Target, a polyketide cyclase from Archangiaceae: MTDTALDPLSLPLQPTAPGSSVRRFTKTFPTKLPPEVLWTEFTRTLSDSREGLLWANNISWIHALNGPLREGTVLAERMEPTGAVLHYRLMEFSPPKQLRYASLQGHPLAASATVSIEASEGKATLLWQGEYFGSEAQLLGLDRVHAAFFSQFATRLQQLEAAR

Starting minibinder, 80 residues: SIEEAITMLTLHSFVWFIADNANFVLQEAEDAGEDPSDEDIDLLDLIIDDAEETLRRVKNPRMARRLRRIFYYQIAKHLR

Predicted structure:
Amino acid sequence: MTDTALDPLSLPLQPTAPGSSVRRFTKTFPTKLPPEVLWTEFTRTLSDSREGLLWANNISWIHALNGPLREGTVLAERMEPTGAVLHYRLMEFSPPKQLRYASLQGHPLAASATVSIEASEGKATLLWQGEYFGSEAQLLGLDRVHAAFFSQFATRLQQLEAAR
Amino acid sequence: SIEEAITMLTLHSFVWFIADNANFVLQEAEDAGEDPSDEDIDLLDLIIDDAEETLRRVKNPRMARRLRRIFYYQIAKHLR
């Protein structure tokens, strides 16, 4: 019963725990890519965890449980090394410009973020803004993981630019 | 109940998330060919304390032992 009781497609949003601290972030990634290309590559990697824009050492895979991607789609992310699976719901999906996601119950943190693409003179800038709530110990640990992820993401963007 | 199932799922994910963060800190030092810094050790102590506080809130003693075993197994190489 309890081992198979929950359908991730029906999970409610993860609530903020009492006494939580908050981390808010804004990351900006200017690129030489056309906005449609960046959007396509970013959203493609939500279904393919192999060496794409969202690849990182601590992630086995990411994929959509009820694709195709749209508002309401649930994303599953499997973490390394424990194999923990974390779930998010797309709260907004506005191709080719913006998506927003929020963590579902079962995730240790109440987390949400918006990824948007702005264009200037045919070149895309990706803006990733979010917040997460948790204990100070959780947030300090996550700060380390999060910094490494965005460093790898920037590298993958440069590689994508070079390959075009 | 549904609430109990959500609670167990959250506790599993919480324990594994904390263990992954601890492993990440230790792996960074190992990749650099260095022992963990004093700041790394302080962070690990905070992470372990947070995990223990969470585990104390687990009412089912069988489950608490299982979650504690998972947590310390994941970081055991770095505790020895």

The site combined a target helix, running through Ala137 to Ala148, with the loops around Leu6, Thr82 and Pro108. The binder's first helix lay across these features, with Trp16 and Asp20 at target Thr82, Phe14 and Phe17 at target Pro108, and Phe24 against the target helix. Binder Glu28 and Asp40 formed salt bridges with target Arg144. Besides Asp40, the second binder helix contributed Leu43 and Asp50, and the third contributed Gln74.

All structures and outcomes here were computed predictions, untested by experiment. Each candidate was made from the template, meaning the best design so far, and compared with it.

## Candidate 1: N23M

The predicted interface for N23M was about as good as that of the template. Binder Asn23, in the first helix, had rested against target Pro81, and methionine did the same. Exchanging a polar amide for a longer, nonpolar side chain brought no new partner, and Asn23 stayed.

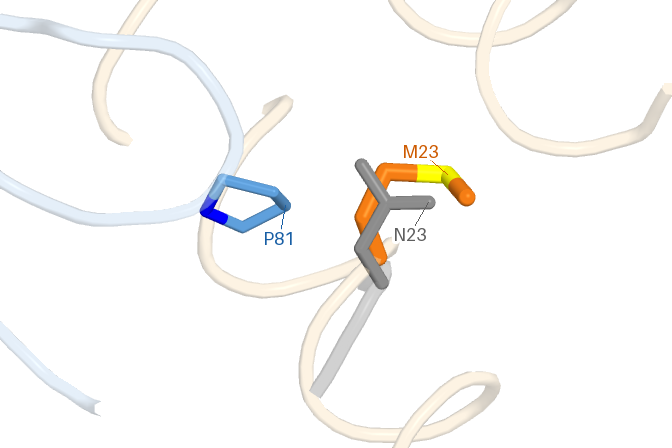
N23M beside target Pro81, with the old side chain in gray, the new one in orange and the target in blue. In every panel, a dashed line is a polar contact in that particular model; some don't hold up in repeat predictions, and the text doesn't count them.

## Candidate 2: D20T

By the model's reckoning, D20T bound as well as the template. Binder Asp20 had touched target Pro81 and Thr82, hydrogen bonding to both the backbone and side chain of Thr82. Threonine kept the side-chain bond and packed against target Met79 and Thr82, while binder Thr10 lost its bond to the backbone of target Gly106. These exchanges had no evident net effect, and the mutation was not kept.

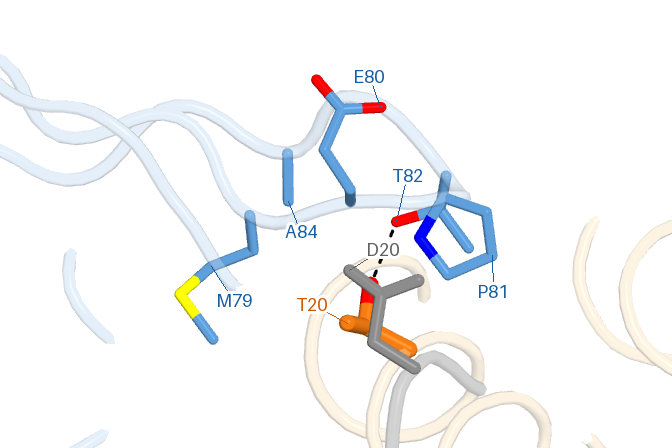
D20T with target Met79, Pro81 and Thr82.

## Candidate 3: F17V

Predicted affinity after F17V was essentially unchanged. Binder Phe17 had lain against target Pro108 and Leu109, whereas valine met Pro108 and Leu86. A small branched side chain apparently served this nonpolar patch as well as an aromatic ring. The template retained Phe17.

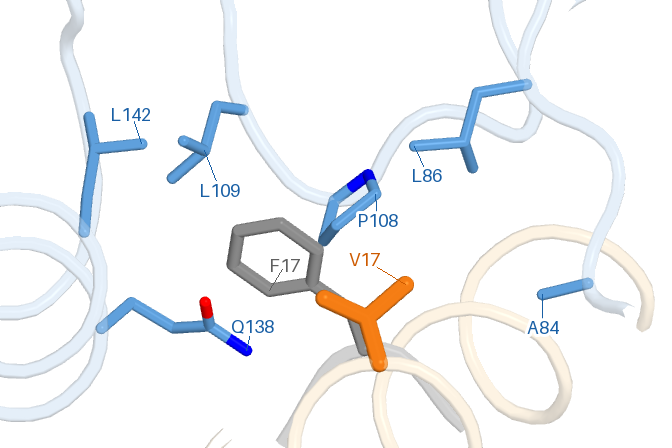
F17V among target Leu86, Pro108 and Leu109.

## Candidate 4: I18L

When the binder carried I18L, its computed affinity rose. Binder Ile18 had made no consistent contact with the target, but leucine reached target Gln138. Binder Phe17 also gained contact with Gln138, although binder Leu9 lost target Leu6. Leucine branches farther from the backbone than isoleucine and generally suits helices better, so both reach and helix stability may have helped. I18L entered the template.

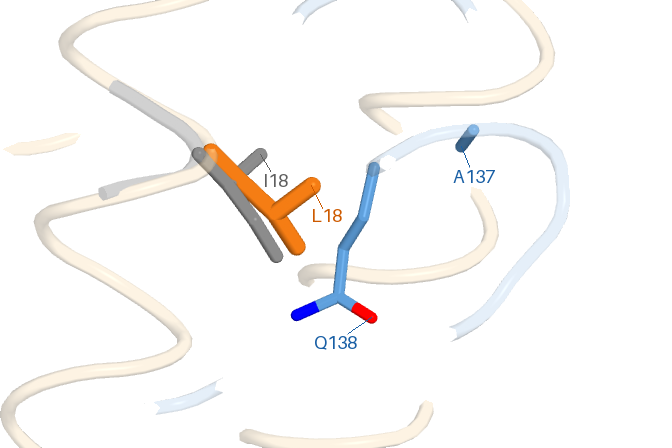
I18L beside target Ala137 and Gln138.

## Candidate 5: L43H

For L43H, predicted binding was lower. Leu43, in the binder's second helix, had packed against target Leu140. Histidine kept that contact and added hydrogen bonds to the backbone of target Ala137 and Gly141. Elsewhere, binder Leu18 lost target Gln138 and binder Asp50 lost target Ala137, while binder Ala5 and Leu9 gained contacts near the target's N terminus.

The polar ring may have unsettled the fit along the target helix by more than its hydrogen bonds repaid. Leu43 was retained.

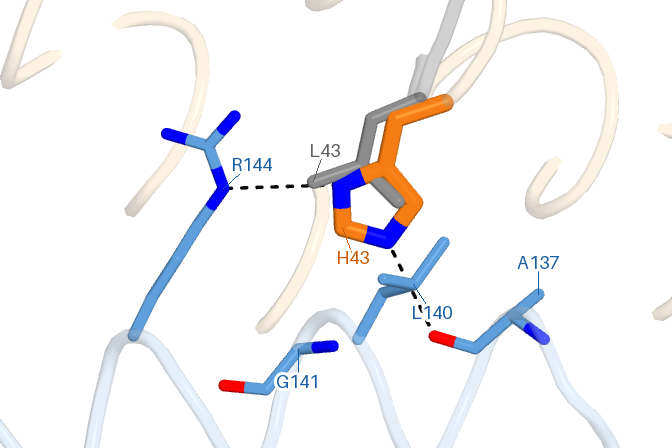
L43H with target Ala137, Leu140 and Gly141.

## Candidate 6: F24A

With F24A, modelled engagement with the target fell sharply. Binder Phe24 had spread its ring over Arg144, Val145 and Ala148 of the target helix. The alanine variant could not be placed reliably on the target, so its contacts could not be read. A methyl group covers far less surface than a phenyl ring, which suggested that Phe24 had been an anchor. The mutation was discarded.

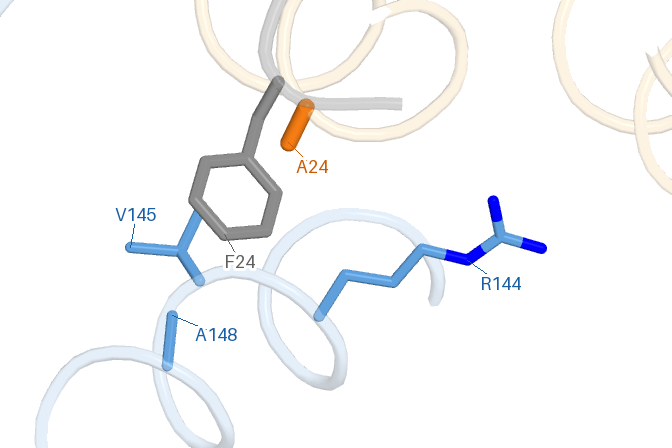
F24A with target Arg144, Val145 and Ala148.

## Candidate 7: D20N

The modelled interface for D20N was roughly equal to the template's. Asparagine still touched target Thr82 but lacked the aspartate's hydrogen bonds to it and the contact with target Pro81. Binder Leu9 regained target Leu6. The charge and bonds of binder Asp20 seemed to offer little net benefit, perhaps because water could satisfy the same groups. The template stood.

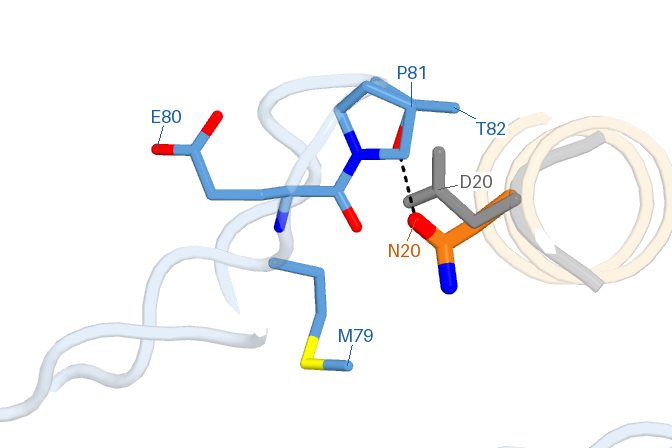
D20N beside target Glu80, Pro81 and Thr82.

## Candidate 8: W16L

The model judged W16L a far stronger binder than the template. Binder Trp16 had covered target Thr82, Gly83 and Ala84. Leucine kept Thr82 and Ala84, and binder Leu9 recovered its contact with target Leu6.

That recovery had also occurred in candidates that did not improve, so it was an unlikely explanation by itself. Possibly the broad indole had crowded this stretch of the target, though the contacts did not establish that. W16L joined I18L in the template.

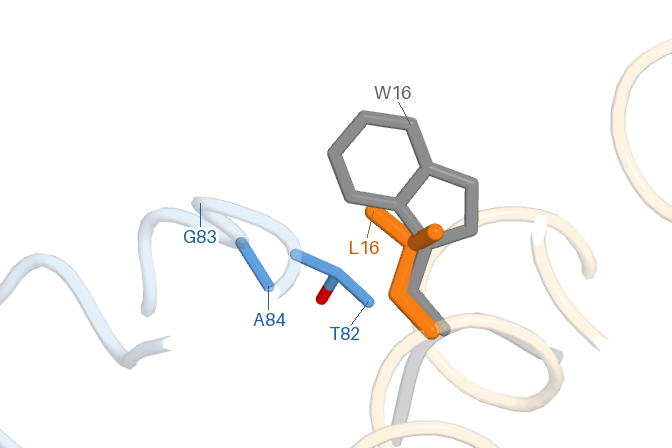
W16L against target Thr82, Gly83 and Ala84.

## Candidate 9: L43M

After L43M, expected affinity stayed about the same. In this template, binder Leu43 touched target Leu140 and Gly141. Methionine kept only Leu140, and binder Gln74 picked up target Pro81. Taken with the histidine result, this suggested that the position preferred a nonpolar chain, whether branched or straight. Leucine remained.

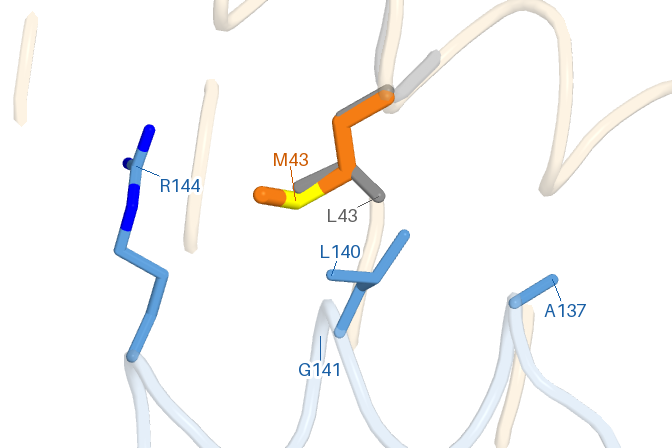
L43M near target Leu140 and Gly141.

## Candidate 10: F14K

Once the binder carried F14K, its predicted affinity rose greatly. Binder Phe14 had packed against target Pro108 and Gln138, and lysine kept both partners. Nearby, binder Ser13 gained target Pro108 and binder Leu18 gained target Ala137.

Lysine can pack through its methylene groups while leaving its charged tip in water, and this slimmer, flexible chain may have let the first helix settle more closely. No salt bridge appeared to account for the gain. F14K was carried forward.

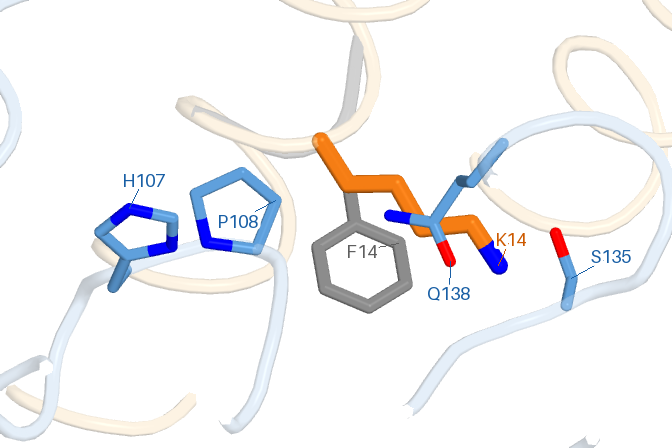
F14K with target His107, Pro108, Ser135 and Gln138.

## Candidate 11: D20W

For D20W, computed binding held steady. Binder Asp20 had lain along target Glu80, Pro81 and Thr82, hydrogen bonding to the last. Tryptophan instead bonded to the backbone of target Ile59 and Glu80 and packed against Ile59, Met79, Leu142 and Val145. Binder Leu16 meanwhile lost target Thr82. The new nonpolar contacts may only have offset what was given up at the loop, and the mutation was not adopted.

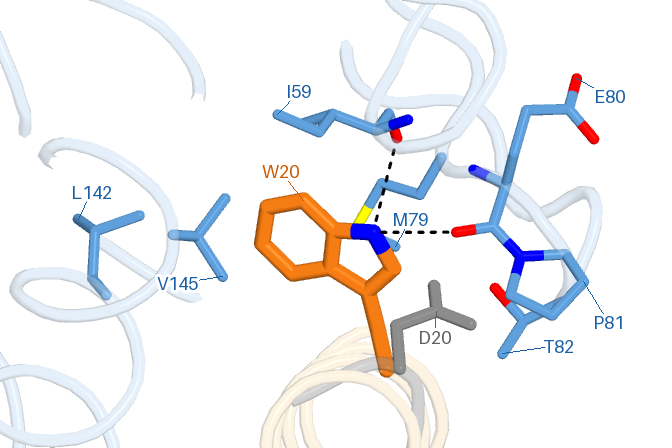
D20W among target Ile59, Met79, Glu80, Thr82, Leu142 and Val145.

## Candidate 12: L9R

The L9R variant's predicted engagement remained level with the template's. Binder Leu9 had touched target Met1, Leu6 and Gly106, of which arginine kept only Gly106. Binder Ile2 gained target Ala5, and binder Val25 gained target Arg144. Either these additions compensated, or the leucine's nonpolar contacts had mattered little. Leu9 stayed.

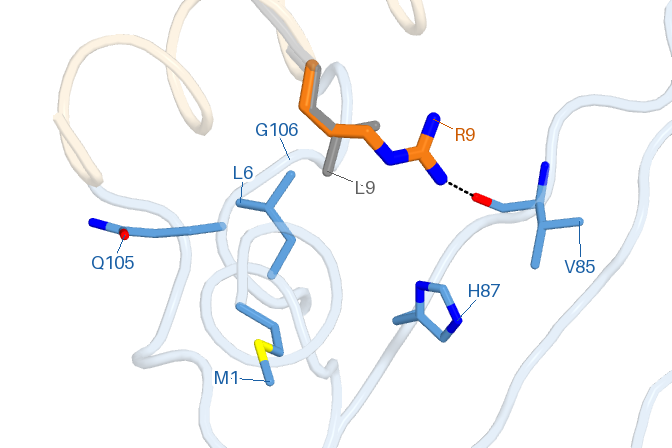
L9R with target Met1, Leu6 and Gly106.

## Candidate 13: I6V

The computed interface for I6V was on a par with that of the template. Binder Ile6 had reached target Leu6, Leu11 and Gln105. Valine, one carbon smaller, touched only Gln105, implying that packing against those leucines contributed little. The template was left as it was.

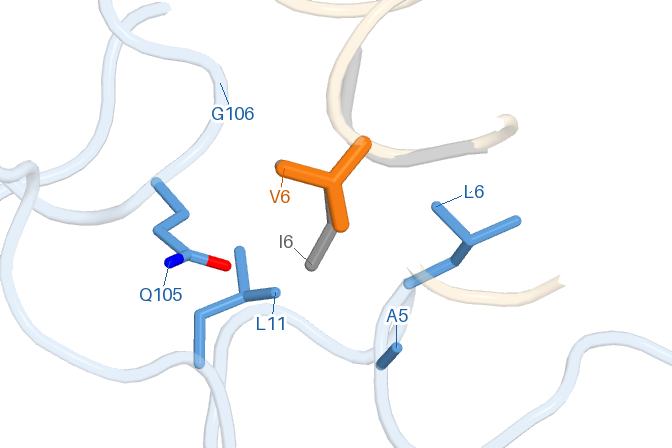
I6V near target Leu6, Leu11 and Gln105.

## Candidate 14: L16Y

In the model's estimate, L16Y was as good a binder as the template. Tyrosine met target Thr82 and Ala84, just as binder Leu16 had. An aromatic ring was thus tolerated here, so tryptophan's disadvantage more plausibly lay in the size or shape of its fused rings. Leu16 was kept.

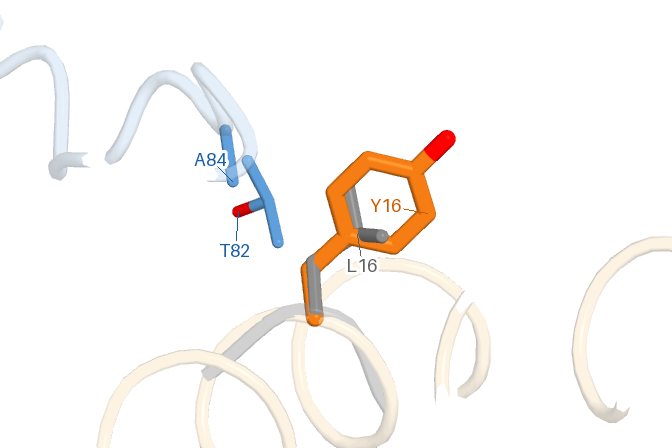
L16Y against target Thr82 and Ala84.

## Candidate 15: I6M

Modelled affinity after I6M showed no clear change. Methionine preserved the contacts of binder Ile6 with target Leu11 and Gln105 but lost target Leu6, as did binder Ala5 and Leu9. Once again, contact with the target's N-terminal loop appeared dispensable. The mutation was not carried forward.

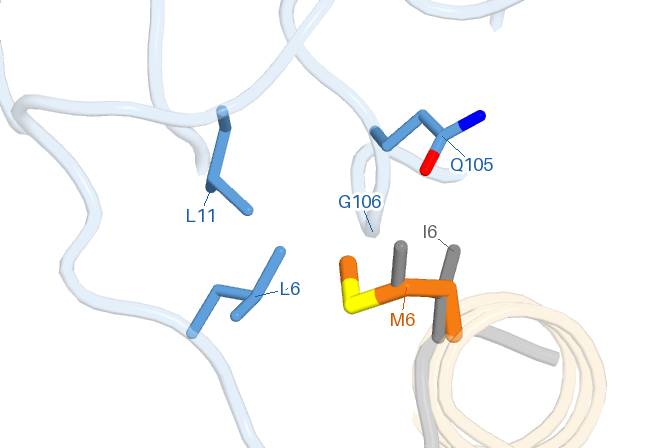
I6M with target Leu6, Leu11 and Gln105.

## The resulting design

The best design was I18L+W16L+F14K, predicted to bind far better than the starting minibinder, with a confidently modelled interface.

Its sequence: SIEEAITMLTLHSKVLFLADNANFVLQEAEDAGEDPSDEDIDLLDLIIDDAEETLRRVKNPRMARRLRRIFYYQIAKHLR

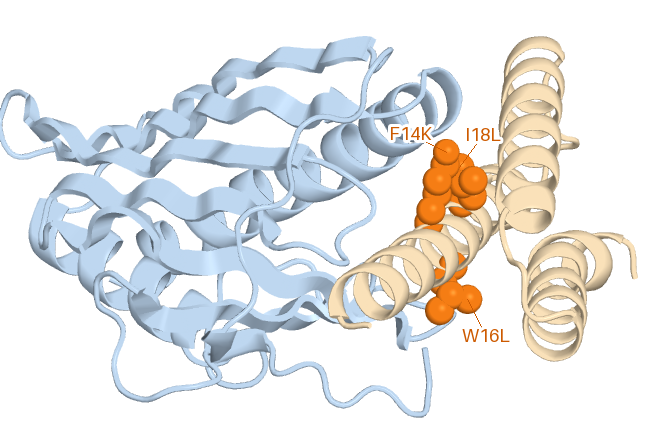
The whole complex, with the target in pale blue, the binder in pale orange and the side chains of I18L+W16L+F14K as orange spheres.

## What the target wanted

The predictions favored a binder whose first helix bridged the target's loops and helix. They favored a large nonpolar side chain at binder position 24, where phenylalanine covered target Arg144, Val145 and Ala148, although only alanine was tried in its place. The gains came from three neighboring binder positions: lysine at 14 against target Pro108 and Gln138, leucine at 16 against Thr82 and Ala84, and leucine at 18 against Ala137 and Gln138. Tyrosine served equally at 16, and binder position 43 suited leucine or methionine beside target Leu140.

Binder positions 6, 9, 17, 20 and 23 tolerated the substitutions tried. The salt bridges from binder Glu28 and Asp40 to target Arg144 were present in the best design, as were the hydrogen bonds from binder Thr10 and Ser13 to target Gly106, but those binder residues were never mutated.

The predictions argued against cutting binder position 24 down to alanine, and against histidine at 43, tryptophan at 16, phenylalanine at 14 and isoleucine at 18. Overall, they appeared to favor side chains sized to let the helices sit together, since added bulk or extra hydrogen bonds did not by themselves improve predicted binding.